User: How does a binder cover a site where greasy side chains lie among charged ones, given that burying a charge without a partner is costly? The target is a DUF4157 domain-containing protein from Paenibacillus, and the binder is a helical minibinder of 81 residues.

Target: MQLRHVDKVAGDAGIGLKGVKIEIVRDAELVGKDLYGWADPKGNRIVLYPDAFSSKENLVKTLGHERIHIYQTKVFGKPQDPETLLEYEKGAYGSESSWWEYYQRRER

Starting binder: MSKKEKLRVLREFLEFLKETGEEEFEKDFALQLFAEMLIDKDISPEDVEELAKLFWNFVMNQPGKISIKQIEEFIKKVKAA

This is the structural model for those sequences.
């Protein structure tokens, strides 16, 4: 059921998940720890932690953020220096409002 | 960036990792999470770059995964420097 929810939310946000594995961590001890998501570029996989599901906004922003990391790694490779790592994070972080705004427009 | 401020940020990250309950983390996980924390903080771009370089160099010098204990030892080295 949670995977169907993720797929629907991503679709409504315009986030393409084709060929991307979604792993959901259901560790109750992580609730409230402000750990949301992680992109494993080696496995073409997004890991979602409990706090990603704390709101629709957090889920959309987390999915969009991590999807950008998969794109960055596939197209440009893993970061080879800290400056590139920061650029990747700025890009992914900077996309979050756009994913959320698009989702909200689709909902209304 | 002052040593006091470096230590504050590094200790905050250490405490965040401890709250996960895990003792070891993939290098890529630790690096990504630290960069995310830095971008979210109200600190200058120059200080962000300095801290990102500092933590990157530490991580890349470790074999395998990054442990809580290794980060604690790193923080001691930063304090002693």
């Amino acid at each position: 059921m949670q995977l169907r929810h993720v797929d629907k939310v991503a679709g409504d946000a315009g986030i393409g998940l084709k060929g991307v594995k979604i792993e959901i961590v259901r560790d109750a001890e992580l609730v409230g720890k402000d750990l949301y998501g992680w992109a494993d570029p080696k496995g073409n996989r997004i890991v979602l932690y409990p706090d990603a599901f704390s709101s629709k906004e957090n889920l959309v922003k987390t999915l969009g953020h991590e999807r950008i990391h998969i794109y960055q790694t596939k197209v440009f490779g893993k970061p080879q220096d800290p400056e590139t790592l920061l650029e990747y994070e700025k890009g992914a972080y900077g996309s979050e409002s756009s994913w959320w705004e698009y989702y909200q427009r689709r909902e209304r | 960036m002052s040593k006091k401020e470096k230590l504050r940020v590094l200790r905050e990250f250490l405490e965040f990792l401890k709250e996960t309950g895990e003792e070891e983390f993939e290098k890529d996980f630790a690096l990504q999470l630290f960069a995310e924390m830095l971008i979210d903080k109200d600190i200058s771009p120059e200080d962000v770059e300095e801290l990102a370089k500092l933590f990157w160099n530490f991580v890349m010098n470790q074999p395998g995964k990054i442990s809580i204990k290794q980060i604690e030892e790193f923080i001691k080295k930063v304090k002693a420097a």

Expert: It has to match both shape and charge. Binder helix 1 lies against the target loop around Leu35, helix 2 runs from target Trp38 past Glu66 and Glu89, and helix 3 meets the target from Pro79 to Leu86. All structures and binding effects here are predictions, not measurements, and may be mistaken. Each trial is compared with the baseline, the best design so far.

User: What does alanine in place of binder Gln32 do?

Expert: The variant is predicted to bind worse. From helix 2, glutamine rests against target Trp38 and hydrogen-bonds to Glu66. Alanine is short and has no polar side-chain group, so it probably gives up both, though its placement is uncertain.

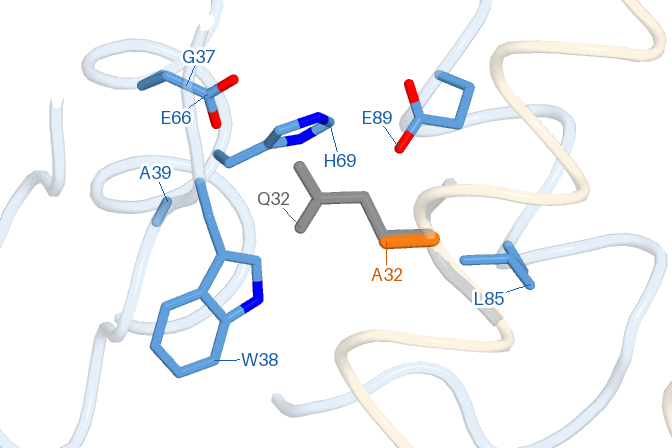
Alanine (orange) in place of binder Gln32 (gray), with target residues in blue, including Trp38 and Glu66. Each close-up shows one of several predicted models, with close polar atoms joined by dashes; only those that persist from model to model count as bonds in the text.

User: And glycine in place of binder Trp56?

Expert: Predicted affinity falls sharply. This helix 3 tryptophan spreads across target Pro79, Gln80, Asp81, Pro82 and Leu85. The variant cannot be positioned reliably, but glycine has no side chain to cover that surface and may also loosen the helix.

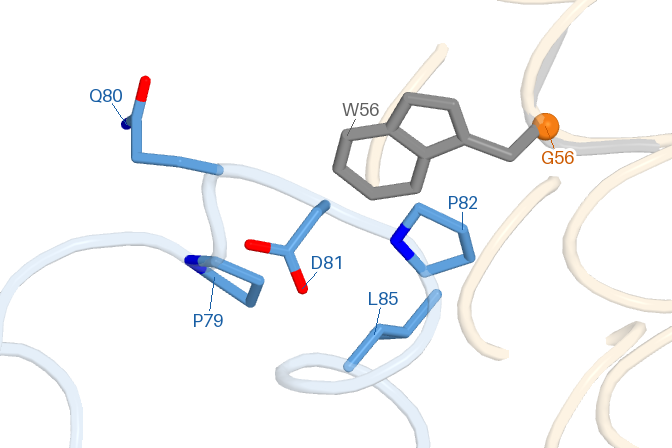
Glycine in place of binder Trp56, laid onto the baseline pose, with target Pro79, Pro82 and Leu85.

User: What about methionine in place of binder Gln32?

Expert: It scores far below the baseline. Its contacts are uncertain, but methionine has roughly glutamine's reach without the amide that bonds to target Glu66. Together with alanine, it suggests that this position needs hydrogen bonding as well as length.

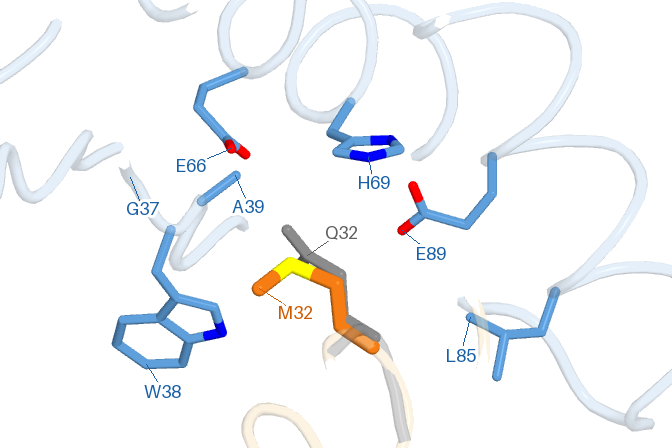
Methionine in place of binder Gln32, with target Trp38, Ala39 and Glu66.

User: How does histidine in place of binder Glu36 fare?

Expert: Predicted binding is about the same, so the baseline stays. The helix 2 glutamate sits close to two like charges, target Glu66 and Glu89. Histidine removes that repulsion and hydrogen-bonds to Glu89 while still lying against it, which apparently is not enough for a gain.

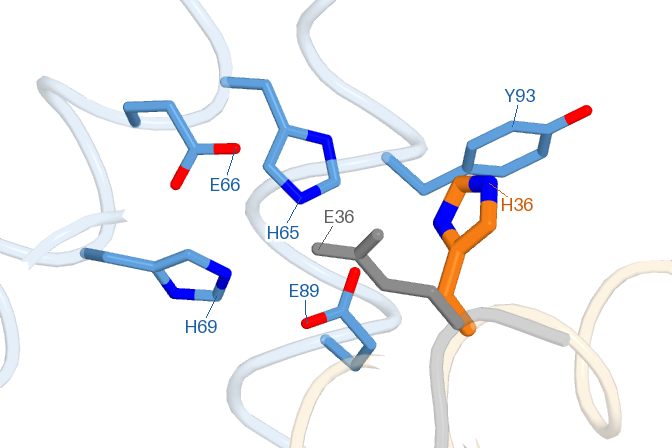
Histidine in place of binder Glu36, with target His65, Glu66 and Glu89.

User: And phenylalanine in place of binder Trp56?

Expert: The design is less likely to bind, by the model. No dependable pose emerges, but the smaller ring plausibly covers less of the target patch around Pro79 and Pro82. The loss is milder than with glycine, consistent with ring area mattering.

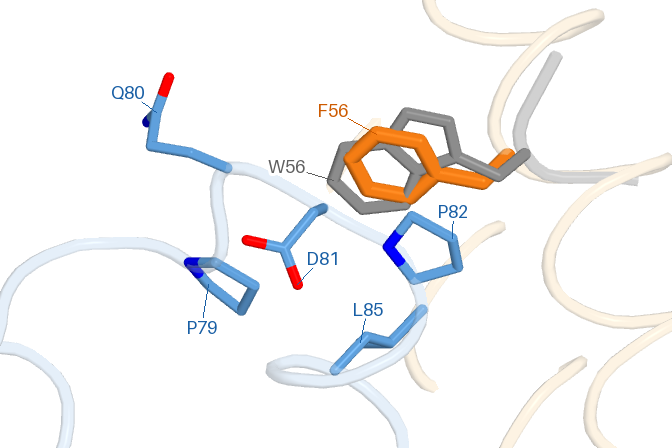
Phenylalanine in place of binder Trp56, with target Pro79, Pro82 and Leu85.

User: What about arginine in place of binder Glu36?

Expert: The modelled interface improves greatly, and this becomes the baseline. Where glutamate faces like charges, arginine forms a salt bridge with target Glu66 and lies along His65 and Glu89. A long, positive side chain seems to supply what the mostly neutral histidine cannot. Elsewhere, binder Glu26 gains contact with target Trp38 and a salt bridge to Lys42, while binder Asp28 meets target Pro41.

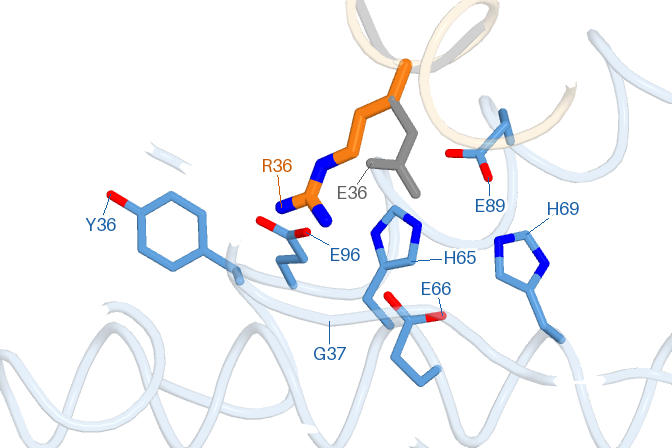
Arginine in place of binder Glu36, with target His65, Glu66 and Glu89.

User: What comes of tryptophan in place of binder Glu49?

Expert: It scores level with the baseline and is not kept. The helix 3 glutamate only grazes target Leu86, whereas tryptophan leans on Pro82 and Glu83. Added contact alone does not ensure a better prediction.

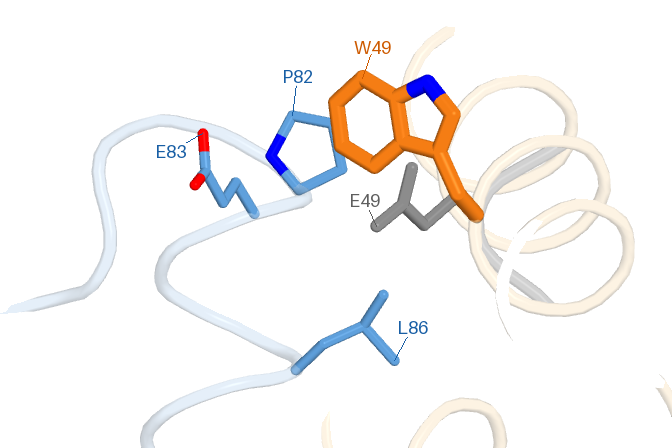
Tryptophan in place of binder Glu49, with target Pro82, Glu83 and Leu86.

User: And glutamate in place of binder Thr20?

Expert: The modelled interface deteriorates badly. Threonine, on helix 1, lightly brushes target Leu30 and Leu35. Glutamate presses against Leu35, probably at the cost of putting a charge on a greasy surface. Binder Glu26 also loses target Trp38 and Lys42, and new polar contacts from binder Gln32 and Lys53 evidently do not compensate.

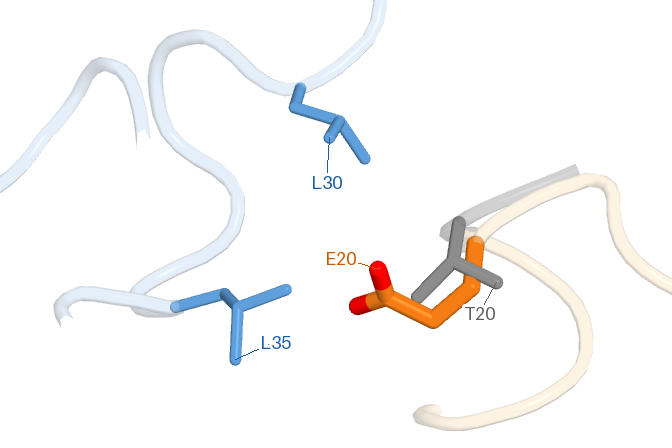
Glutamate in place of binder Thr20, with target Leu30 and Leu35.

User: How about alanine in place of binder Leu31?

Expert: This variant is predicted to bind far worse. Leucine on helix 2 sits against target Leu85, which alanine scarcely reaches. Binder Glu26 and Asp28 also lose contacts around target Trp38, Pro41 and Lys42, so the leucine may help seat this whole stretch.

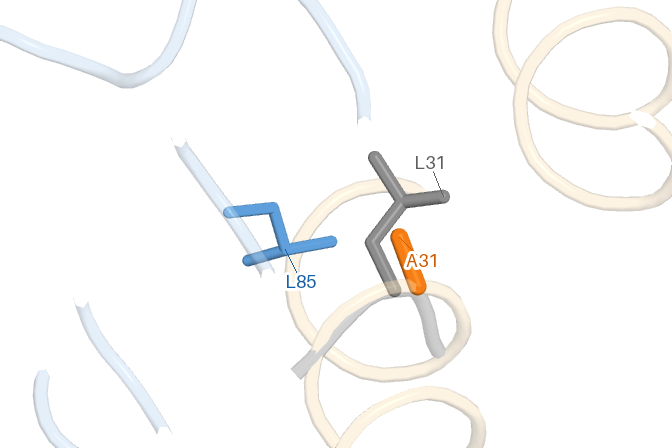
Alanine in place of binder Leu31, with target Leu85.

User: What does glutamate in place of binder Phe29 do?

Expert: Predicted affinity falls steeply. The helix 2 ring nestles among target Leu35, Trp38 and Tyr49. Glutamate keeps Trp38 and hydrogen-bonds to Tyr49, but both it and binder Phe16 lose target Leu35. A hydrogen bond seems a poor exchange for this hydrophobic cluster.

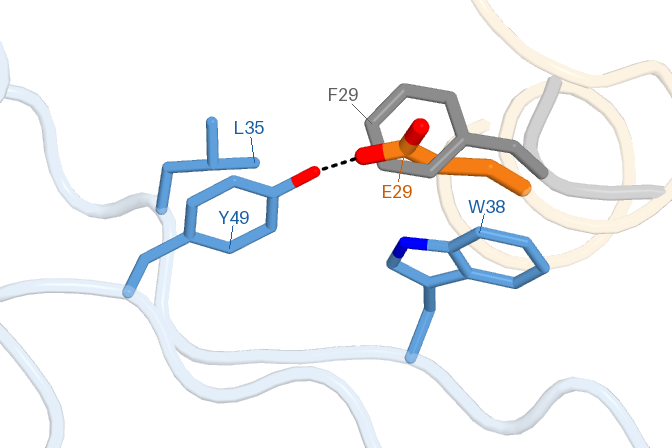
Glutamate in place of binder Phe29, with target Leu35, Trp38 and Tyr49.

User: And leucine in place of binder Glu49?

Expert: It scores above the baseline and is carried forward. Instead of glutamate's faint touch on target Leu86, leucine rests on Glu83. Binder Lys53 gains a salt bridge to that same glutamate, although binder Glu26 loses its bridge to target Lys42. Removing a negative charge may help, but tryptophan does that without benefit, so size or shape probably matters too.

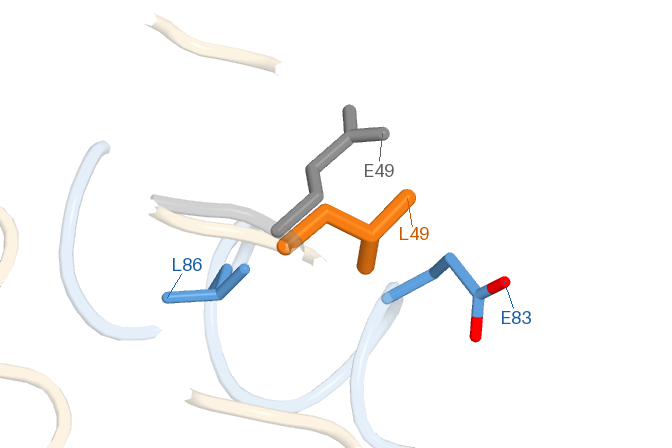
Leucine in place of binder Glu49, with target Glu83 and Leu86.

User: What about glycine in place of binder Glu19?

Expert: Predicted affinity rises, and the substitution joins the baseline. The helix 1 glutamate lies against target Lys33 and forms a salt bridge with it, while glycine hardly meets it. The contacts do not explain this gain.

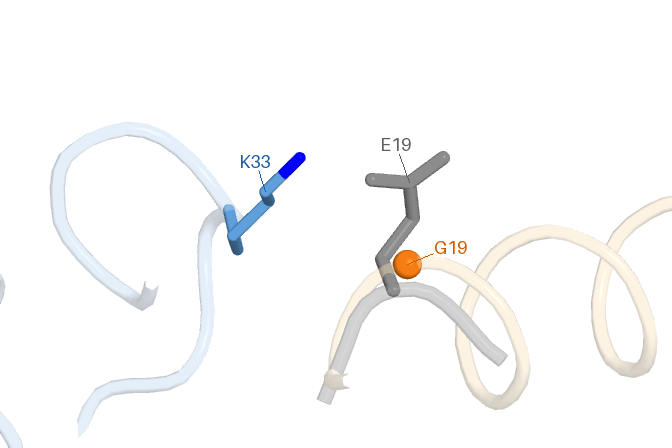
Glycine in place of binder Glu19, with target Lys33.

User: How does lysine in place of binder Leu31 fare?

Expert: The modelled interface deteriorates. Despite its length, lysine makes only glancing contact with target Leu85, where leucine fits closely. As with alanine, the likely cost is lost hydrophobic packing.

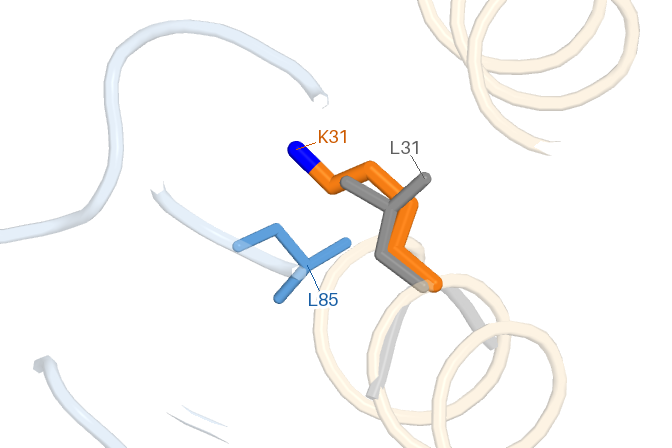
Lysine in place of binder Leu31, with target Leu85.

User: And glutamine in place of binder Arg36?

Expert: By the model, this design is less likely to bind. In this baseline, arginine forms salt bridges with target Glu66 and Glu89 and hydrogen-bonds to His65 and the Gly37 backbone. Glutamine retains only the bond to His65, suggesting that charge and reach both count. Binder Gln32 gains contact with target Trp38, but binder Leu31 slips off target Leu85.

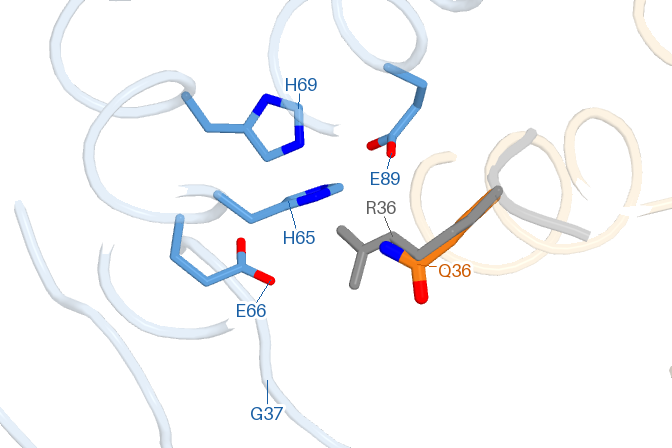
Glutamine in place of binder Arg36, with target Gly37, His65, Glu66 and Glu89.

User: What comes of methionine in place of binder Val48?

Expert: Predicted affinity is essentially unchanged, and valine stays. Either side chain reaches from helix 3 to target Leu86. An added contact between binder Ile39 and target Tyr93 brings no evident advantage.

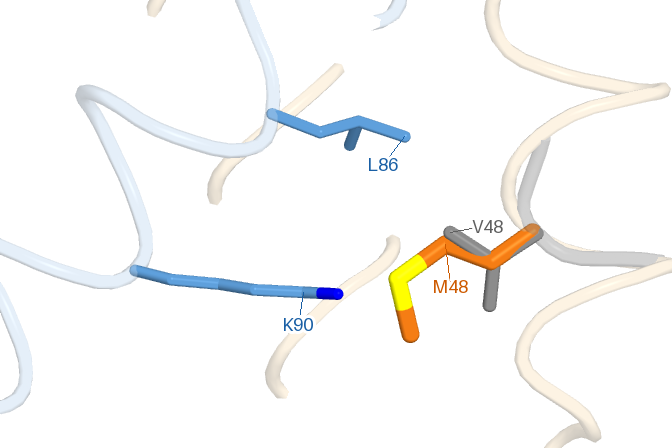
Methionine in place of binder Val48, with target Leu86 and Lys90.

User: And lysine in place of binder Val48?

Expert: The variant is predicted to bind better and becomes the baseline. Lysine only skims target Leu86, but binder Leu38 and Leu49 now settle against it. Binder Ile39 meets target Tyr93, as it does with methionine, and binder Lys53 loses its salt bridge to target Glu83. The gain may be indirect, arising from how the neighbours repack around Leu86.

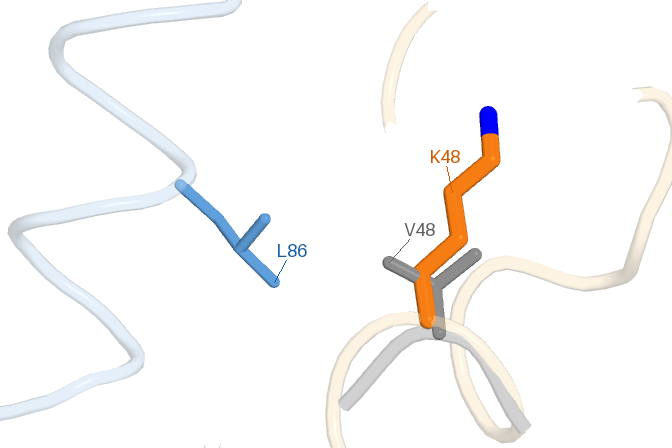
Lysine in place of binder Val48, with target Leu86.

User: What about histidine in place of binder Arg36?

Expert: It scores far below the baseline. Histidine touches and hydrogen-bonds to target Glu89, but lacks arginine's salt bridge to Glu66 and its contacts with Gly37 and His65. Binder Glu26 and Asp28 also leave target Trp38 and Pro41. Histidine again appears too short and too weakly charged for this acidic pocket.

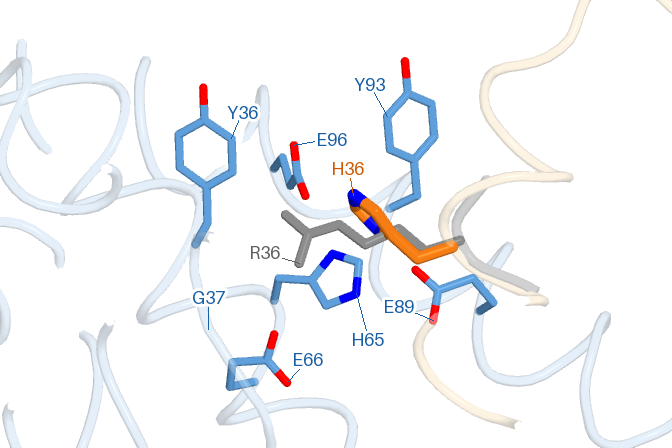
Histidine in place of binder Arg36, with target Gly37, His65, Glu66 and Glu89.

User: Which design ranks highest overall?

Expert: The one carrying Gly19, Arg36, Lys48 and Leu49, which has a confidently modelled interface and is predicted to bind far better than the start.

Its sequence: MSKKEKLRVLREFLEFLKGTGEEEFEKDFALQLFARMLIDKDISPEDKLELAKLFWNFVMNQPGKISIKQIEEFIKKVKAA

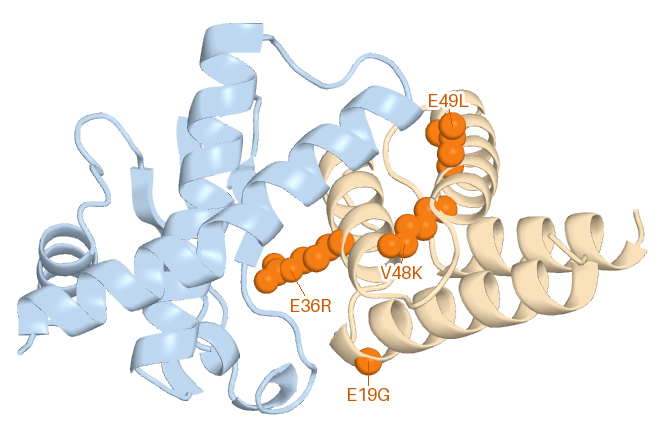
The final complex, with the target pale blue, the binder pale orange and the side chains that differ from the start as orange spheres.

User: So what does this target want from a binder?

Expert: The predictions favor a long, positive side chain at binder position 36, with arginine facing target Glu66 and Glu89. Beside it they favor the polar Gln32, which in the final model hydrogen-bonds to the target Ala39 backbone.

Around that polar centre, they favor hydrophobic anchors: binder Phe29 against target Leu35, Trp38 and Tyr49, binder Leu31 on target Leu85, and the broad ring of binder Trp56 across target Pro79 to Pro82. At the binder's edges they prefer Leu49, Lys48 and Gly19, for less certain reasons.

They disfavor shrinking the binder's anchors at 31 and 56, putting glutamate at 20 or 29 or lysine at 31 beside the target's leucines, making position 32 nonpolar, and leaving an acidic or neutral side chain at 36.